Shaping a nanobody against bovine LYRM7

A lysine juts from a helix of the target, bovine Complex III assembly factor LYRM7, with a hydrophobic patch on one side and an arginine on the other. Every structure and outcome described here is a computed prediction, not a measurement.

Target sequence: MGQAAKVLQLFKTLHRTRQQVFKNDARALEAARKKINEEFKCNKTETSPKKIEELIKIGSDVELILRTSVIQGIHTDHNTLKLVPRKDLLIENVPYCDAPTQKQ

Starting nanobody: QLQLVESGGGLVQAGGSMRLSCAASGSIADYEYGWHRQAPGKQRELVAAIYIGFAMADDSVKGRFTISRDNTKNTVYLQMNSLKVEDTAVYYCARESDDDRNNYYWGQGTQVTVSS

Backbone model:
């Protein structure tokens, strides 16, 4: 599978997992939708194969965390998604291009 | 009953351009759509795909082919530029399945023939 196909597959998988994990939390569902879209739009112009592969790995790790548990990821320089356990769903830290911290 | 109807194929000279259309019988929002092609004696291969606002093209056609969609017309497009004889194939529109996201619903295909 080519690198571009991997990126699209990750994008689709993240949205599917978002829909499943947050199906009973409309606020988290919409917040995650916006965050995923923003991160992929932000990284759309990245052309370095090594950087793209790193972003794919980060996104895949976020997807696994979402699918297997609802835990808080830490917002870092590597743009790790921040997921909180169940009742404290504050989803802020998807991979993105140095966007300011956003609440909600 | 999802229906996918491809159009726009035909004969074109190498170096030319062609635009394929895939009209869907229902809303195309929230589904992955793709264009696949099958040359004689070869397996069907993905050419380009789009999900929401994110599109990709296979390396073999990157920079020459662009997939797009118009949700208001329930139509997915493939703009093909700088066509080569190697692009000769039947082109199929595909949408991911609802039940198994690894399966696709397929159109009947449209022939694209590039002559030198």
């Amino acid at each position: 599978m080519g690198q571009a196909a991997k990126v699209l597959q990750l994008f689709k998988t993240l949205h599917r997992t978002r829909q499943q994990v947050f199906k009973n939390d409309a606020r988290a569902l919409e917040a995650a939708r916006k965050k995923i879209n923003e991160e992929f739009k932000c990284n759309k112009t990245e052309t370095s194969p090594k950087k793209i592969e790193e972003l794919i790995k980060i996104g895949s790790d976020v997807e696994l965390i979402l699918r297997t548990s609802v835990i808080q990821g830490i917002h870092t320089d590597h743009n790790t998604l921040k997921l909180v356990p169940r009742k404290d769903l504050l989803i802020e830290n998807v991979p993105y291009c140095d966007a300011p911290t956003q609440k909600q | 009953q999802l229906q996918l109807v491809e159009s726009g194929g035909g004969l074109v000279q190498a170096g030319g351009s062609m635009r394929l259309s895939c009209a869907a019988s229902g809303s195309i929002a929230d589904y992955e759509y793709g264009w696949h092609r099958q040359a004689p004696g070869k397996q069907r291969e993905l050419v380009a795909a789009i999900y929401i606002g994110f599109a990709m093209a296979d390396d073999s056609v990157k920079g020459r082919f662009t997939i797009s969609r118009d949700n208001t017309k329930n139509t997915v497009y493939l703009q093909m530029n700088s066509l080569k004889v190697e692009d000769t194939a039947v082109y199929y529109c595909a949408r991911e399945s609802d039940d198994d996201r690894n399966n696709y619903y397929w159109g009947q295909g449209t022939q694209v023939t590039v002559s030198s």

Numbering runs sequentially along each chain, with no antibody scheme, and residues belong to the binder unless marked as the target's. At the start, that lysine, target K12, forms salt bridges with E32 in CDR1 and E96 in CDR3, which also pairs with target R16. In CDR2, Y51, I52, F54 and M56 cover the helix face from target A4 to H15.

1. With I52L, M56V and A57Y applied in CDR2, predicted binding is enhanced. L52 keeps target H15 but loses target F11 in this model, the shorter V56 trades target A5 for M1, and Y57 only grazes the surface. Elsewhere, E32 replaces F54 against target L8, and framework L46 meets target M1. A better fit around the target's N-terminus may be responsible, though no single change can be credited. All three carry forward as the running best.

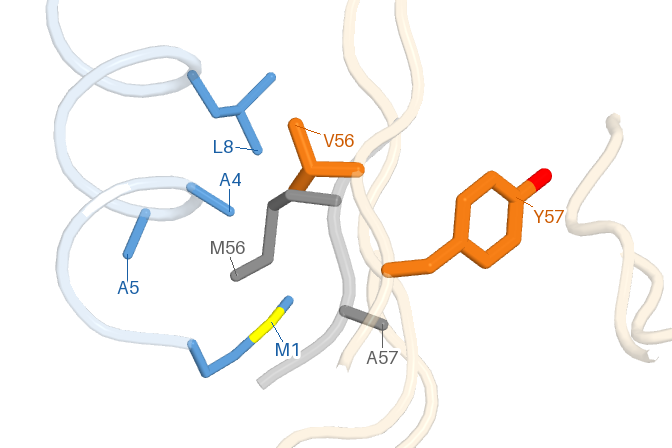
M56V and A57Y beside target M1, A4, A5 and L8, with old side chains gray, new ones orange and target residues blue. Only one of the repeated predictions is pictured each time, with dashes for its possible hydrogen bonds; only those that persist from model to model count as bonds in the text.

2. The modelled interaction between the target and the Y31F, Y33L variant benefits. In CDR1, position 31 loses a hydroxyl and still just brushes target R16, while position 33 makes no lasting contact as either tyrosine or leucine. The contacts do not explain the gain. Both changes join the running best.

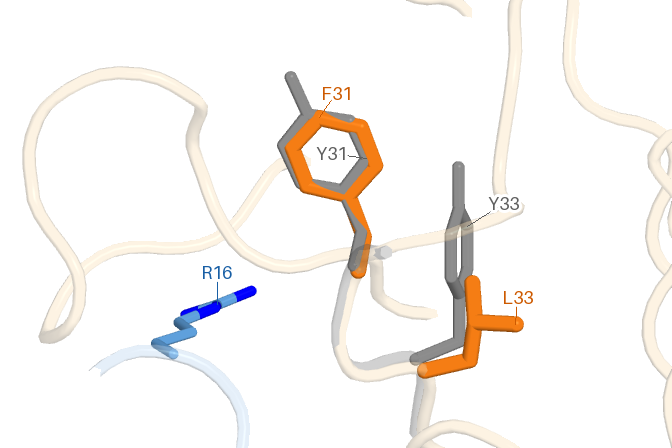
Y31F and Y33L, with target R16.

3. When it comes to F54Y, E96Q and R101D, predicted binding gets far worse. Y54 adds contact with target K44, and in CDR3, D101 turns a like-charge encounter with target R16 into a salt bridge. However, neutral Q96 loses the bridges to target K12 and R16, and D30 loses its backbone hydrogen bond to target R16. The losses seem to outweigh the gains, and the variant is dropped.

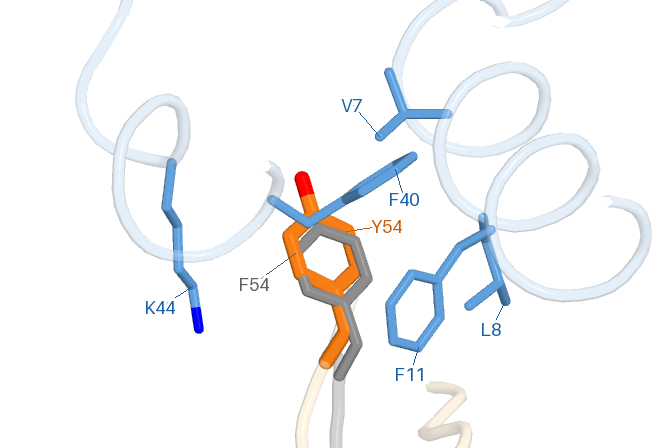
F54Y among target V7, L8, F11, F40 and K44.

4. Judged against the running best, A29S with R101P confers little change in expected binding. Position 29 in CDR1 has no steady contact before or after. Proline removes the positive charge near target R16 but only skims target K12. Neither change is kept.

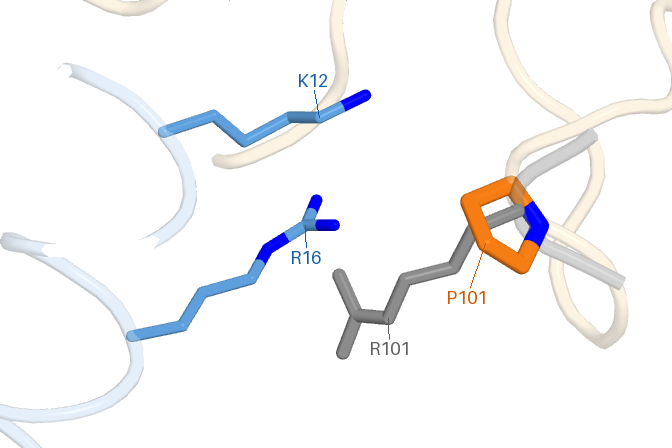
R101P near target K12 and R16.

5. The modelled interface for R101P alone is likely about equal to that of the running best. Again the like-charge pairing with target R16 disappears, and Y51 settles against target L8. Any repulsion from R101 therefore appears to cost little, and the arginine stays.

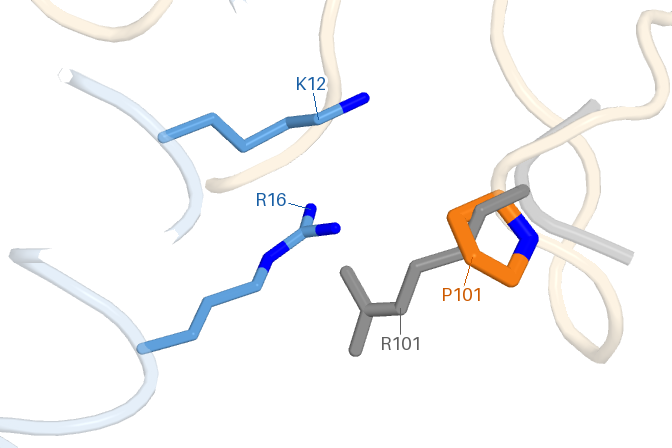
R101P, with target K12 and R16.

6. With Y104F applied, predicted binding is roughly maintained. This CDR3 ring has no steady hold on the target with or without its hydroxyl. D58 picks up target M1 to no evident benefit, and the running best stands.

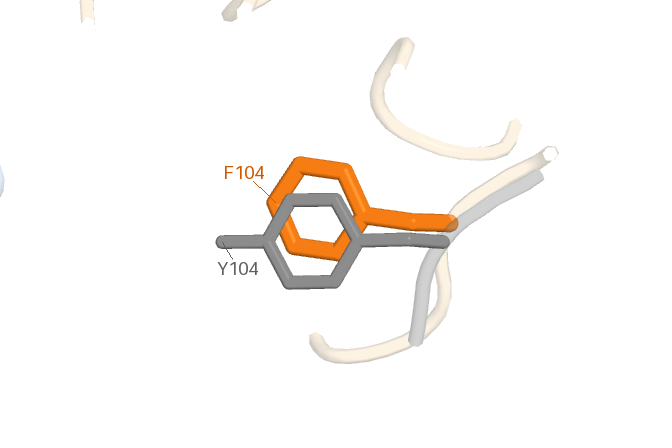
Y104F, with no target residue close enough to draw.

7. The computed interaction between the target and the L52E, G53D variant is essentially unaffected. E52 still lies against target F11 and H15 and adds a salt bridge to target R33. Where glycine had no steady contact, D53 meets target N37 and pairs with target K41. The cost of stripping water from these charges may cancel their benefit. Neither is kept.

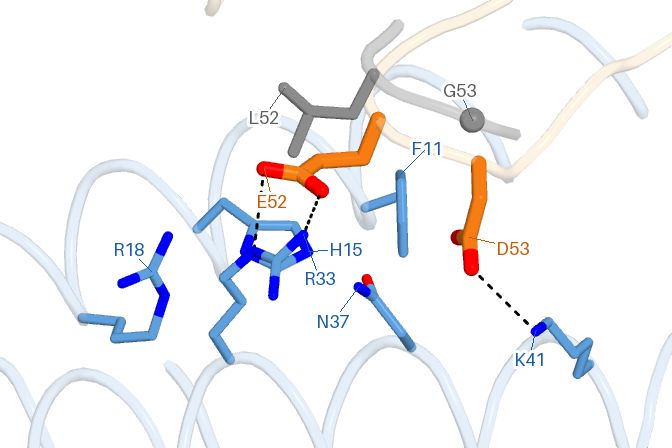
L52E and G53D, with target F11, H15, R33, N37 and K41.

8. Now, when it comes to G53D, F54L and R101P, predicted binding stays about where it was. D53 hydrogen-bonds to target N37, L54 swaps target V7 for L8 while keeping target F11 and F40, and P101 makes only glancing contact. Hydrogen bonds form to target K44 and M1, but Y51 leaves target H15. These shifts may balance out, and the running best is unchanged.

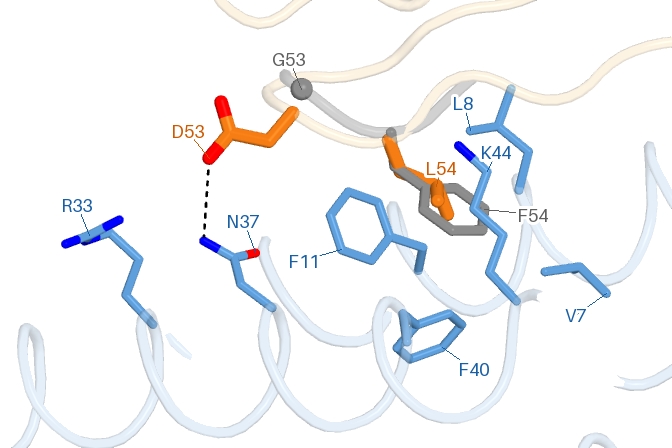
F54L and G53D, with target V7, L8, F11, N37 and F40.

9. Judged against the running best, E96Q confers greatly diminished binding in the model. Glutamine is about the size of glutamate but uncharged, and the salt bridges to target K12 and R16 vanish. The binder shifts, D30 loses its hydrogen bond to target R16, and R101 gains a backbone one to target K12. This isolated change suggests that the charge anchors the interface, and it could account for variant 3. E96 stays.

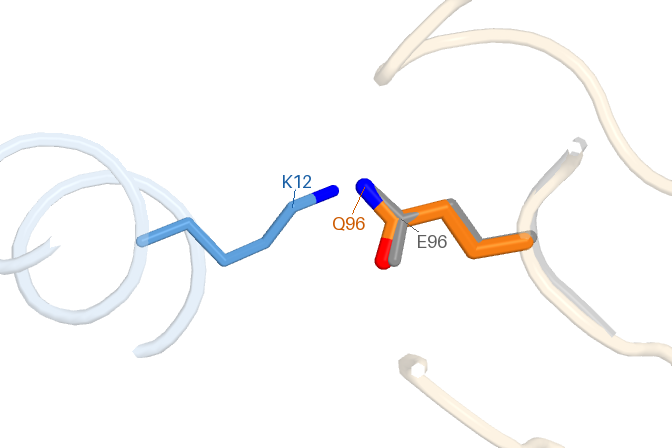
E96Q beside target K12, with the old binder laid onto the new pose.

10. The predicted interface for F54L, A55Q and R101Q is likely worse than that of the running best. L54 gains target L8 but loses target V7 and, unlike in variant 8, target F40. Q55 only brushes target K44, as alanine does, and Q101 hydrogen-bonds to target Q9. Thinner coverage of the hydrophobic patch is a plausible cause, and the variant is set aside.

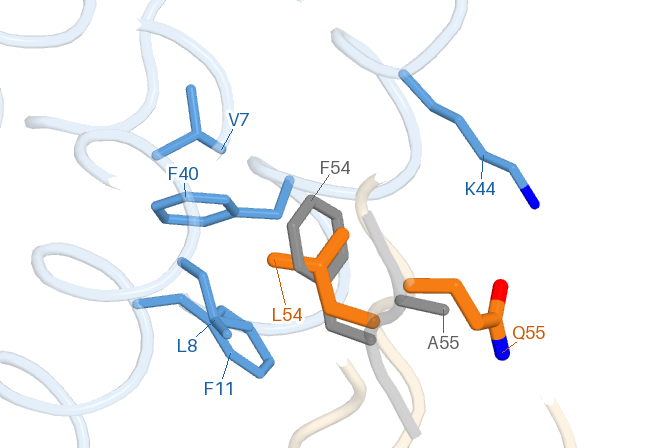
F54L and A55Q, with target V7, L8, F11, F40 and K44.

11. With A49W and R101D applied, expected binding is sharply reduced. The variant cannot be placed reliably on the target, so its contacts are unknown. A49 in CDR2 lies just within reach of target L8, where tryptophan may be too bulky, but a role for D101 cannot be excluded. Neither is kept.

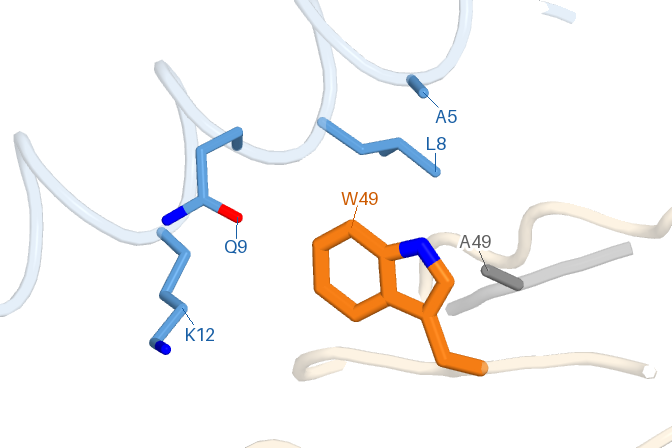
A49W, with target A5, L8, Q9 and K12.

12. The predicted interaction between the target and the F54Y variant benefits slightly. The ring still rests on target V7, F11 and F40, and now reaches target K44. Tyrosine may suit a hydrophobic patch with a polar rim, and it is unlikely to explain the drop in variant 3. Y54 enters the running best.

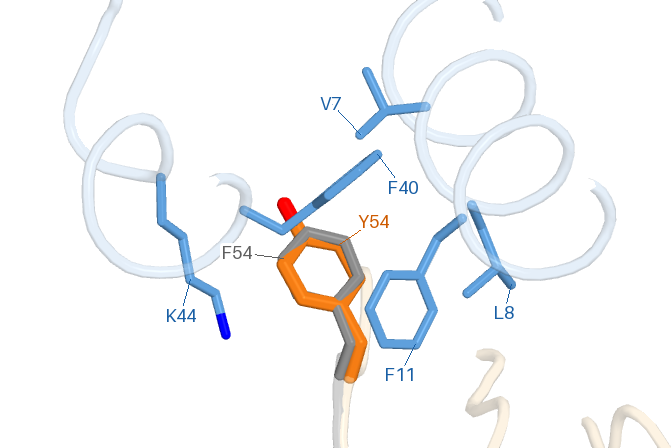
F54Y, with target V7, L8, F11, F40 and K44.

13. As for V56M, modelled binding stays about level. The restored methionine trades target M1 for A5 and keeps target A4 and L8. Y54 gains target L8, while E32, L46 and E96 each lose some packing. Either hydrophobic side chain seems acceptable here, and V56 remains.

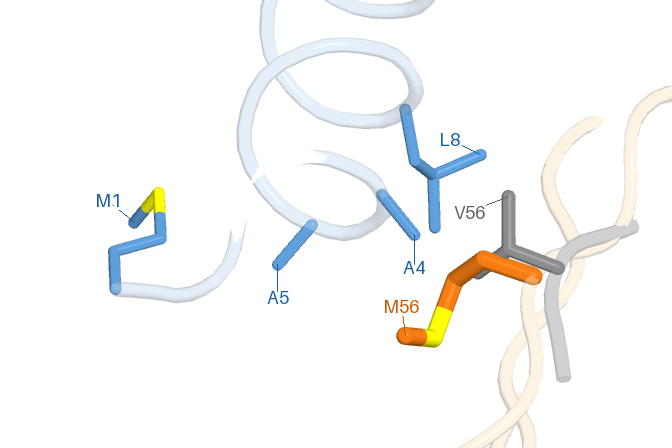
V56M beside target M1, A4, A5 and L8.

14. Judged against the running best, Y54L with R101P confers slightly diminished predicted binding. Leucine holds target F11 and gains target L8, but gives up target V7, F40 and K44. P101 only grazes target K12. Since R101P alone is neutral in variant 5, the missing ring is the likelier cause. Both changes are dropped.

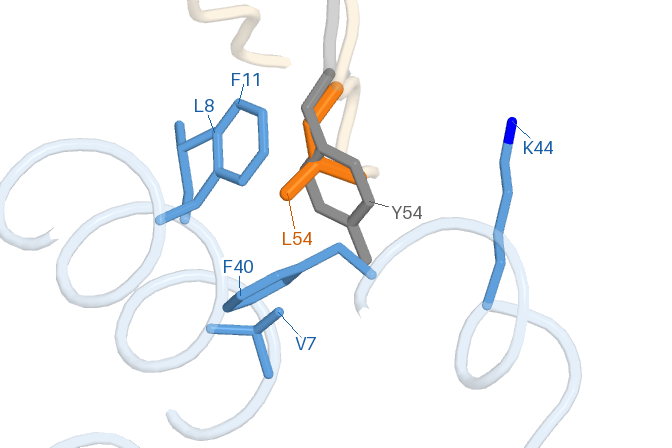
Y54L among target V7, L8, F11, F40 and K44.

15. The computed interface for F31Y, I50T and Y51E is likely far worse than that of the running best. No dependable pose emerges. Beforehand, F31 and I50 hardly touch the target, whereas Y51 spreads across target L8, F11, K12 and H15. Putting a charge in place of that central ring is the main suspect, although the change is not isolated. The running best stands.

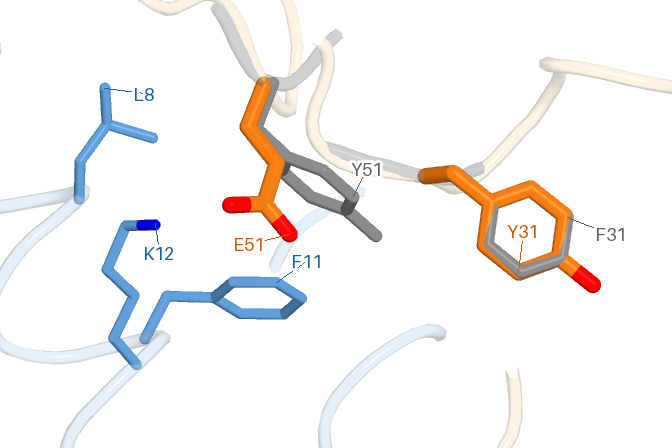
Y51E and F31Y, with target L8, F11 and K12 and the old binder laid onto the new pose.

16. With L52E and Y54F applied, predicted binding is reduced. E52 keeps target F11 and H15 and again bridges to target R33, while F54 loses target K44. L46 leaves target M1, and E96 loses its packing against target K12. The missing hydroxyl probably contributes, and glutamate may be less well tolerated without the D53 of variant 7. Neither change is kept.

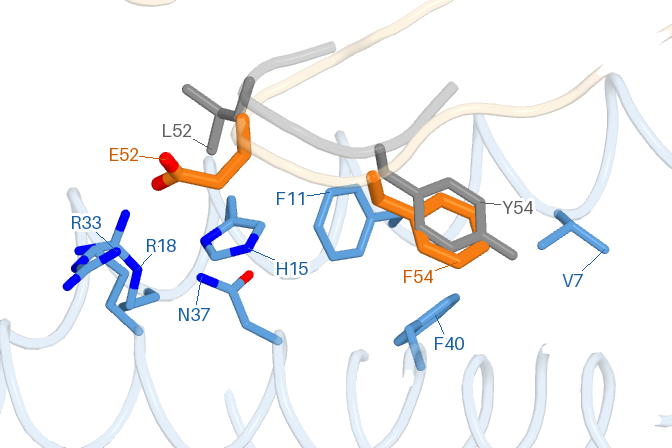
Y54F and L52E, with target V7, F11, H15, R33 and F40.

17. The modelled interaction between the target and the F31Y, L52E, Y54F variant suffers. Y31 still only skims target R16, E52 bonds to target R33 and N37, and F54 this time retains target K44. D30 and Y51 add polar contacts, while E96 again loses packing against target K12. The contacts do not readily explain the decline, and the variant is set aside.

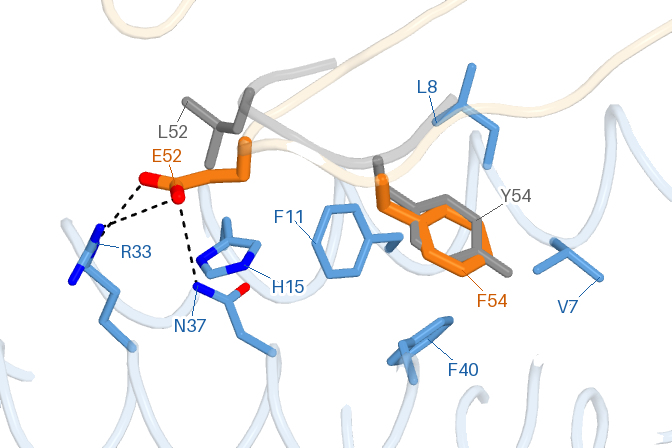
Y54F and L52E, with target V7, F11, H15, R33, N37 and F40.

18. When it comes to V56Y, expected binding gets far worse. Valine fits against target M1, A4 and L8, but tyrosine yields no trustworthy pose. Because flexible methionine is tolerated, the rigid, bulky ring probably lacks room. V56 stays.

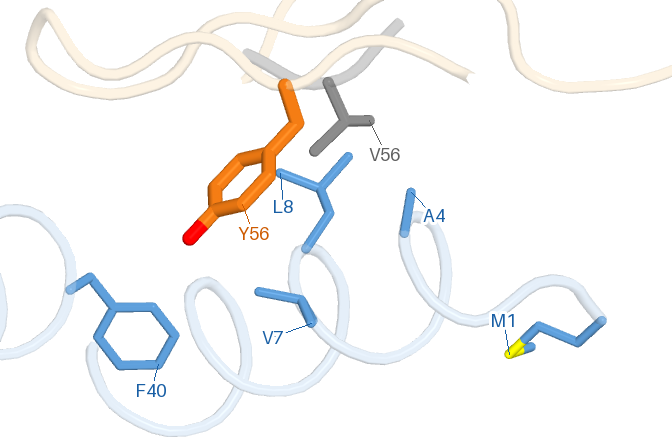
V56Y, with target M1, A4, V7, L8 and F40.

The overall best is variant 12, which carries Y31F, Y33L, I52L, F54Y, M56V and A57Y. It is predicted to bind far better than the start, with moderate confidence in its modelled interface.

Final sequence: QLQLVESGGGLVQAGGSMRLSCAASGSIADFELGWHRQAPGKQRELVAAIYLGYAVYDDSVKGRFTISRDNTKNTVYLQMNSLKVEDTAVYYCARESDDDRNNYYWGQGTQVTVSS

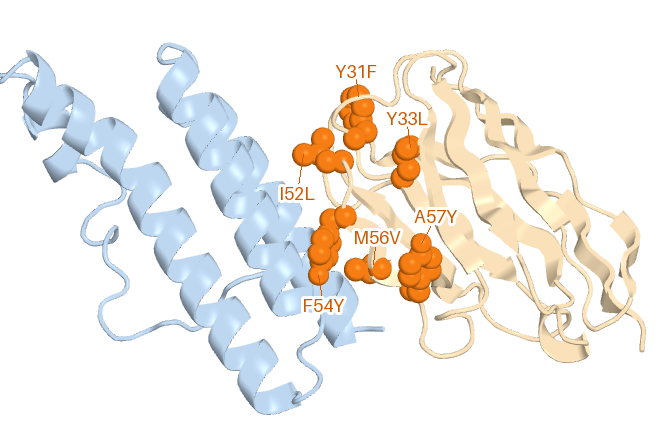
The whole final complex, with the target pale blue, the binder pale orange and side chains that differ from the start as orange spheres.

The predictions favor a binder that meets this target's basic residues with acids and covers the neighboring hydrophobic patch. The clearest requirement is the negative charge of E96 facing target K12 and R16, with E32 also pairing with target K12. In CDR2, they favor an aromatic ring at 51, leucine at 52 against target F11 and H15, a ring at 54 (preferably tyrosine) against target V7, F11 and F40, and valine or methionine at 56. F31 and L33 are favored together, for reasons the contacts do not show.

The predictions argue against neutralizing position 96 or placing a bulky ring at 56 and, less conclusively, against tryptophan at 49 or glutamate at 51. Extra salt bridges from positions 52 and 53, or removal of the charge at 101, bring no predicted gain.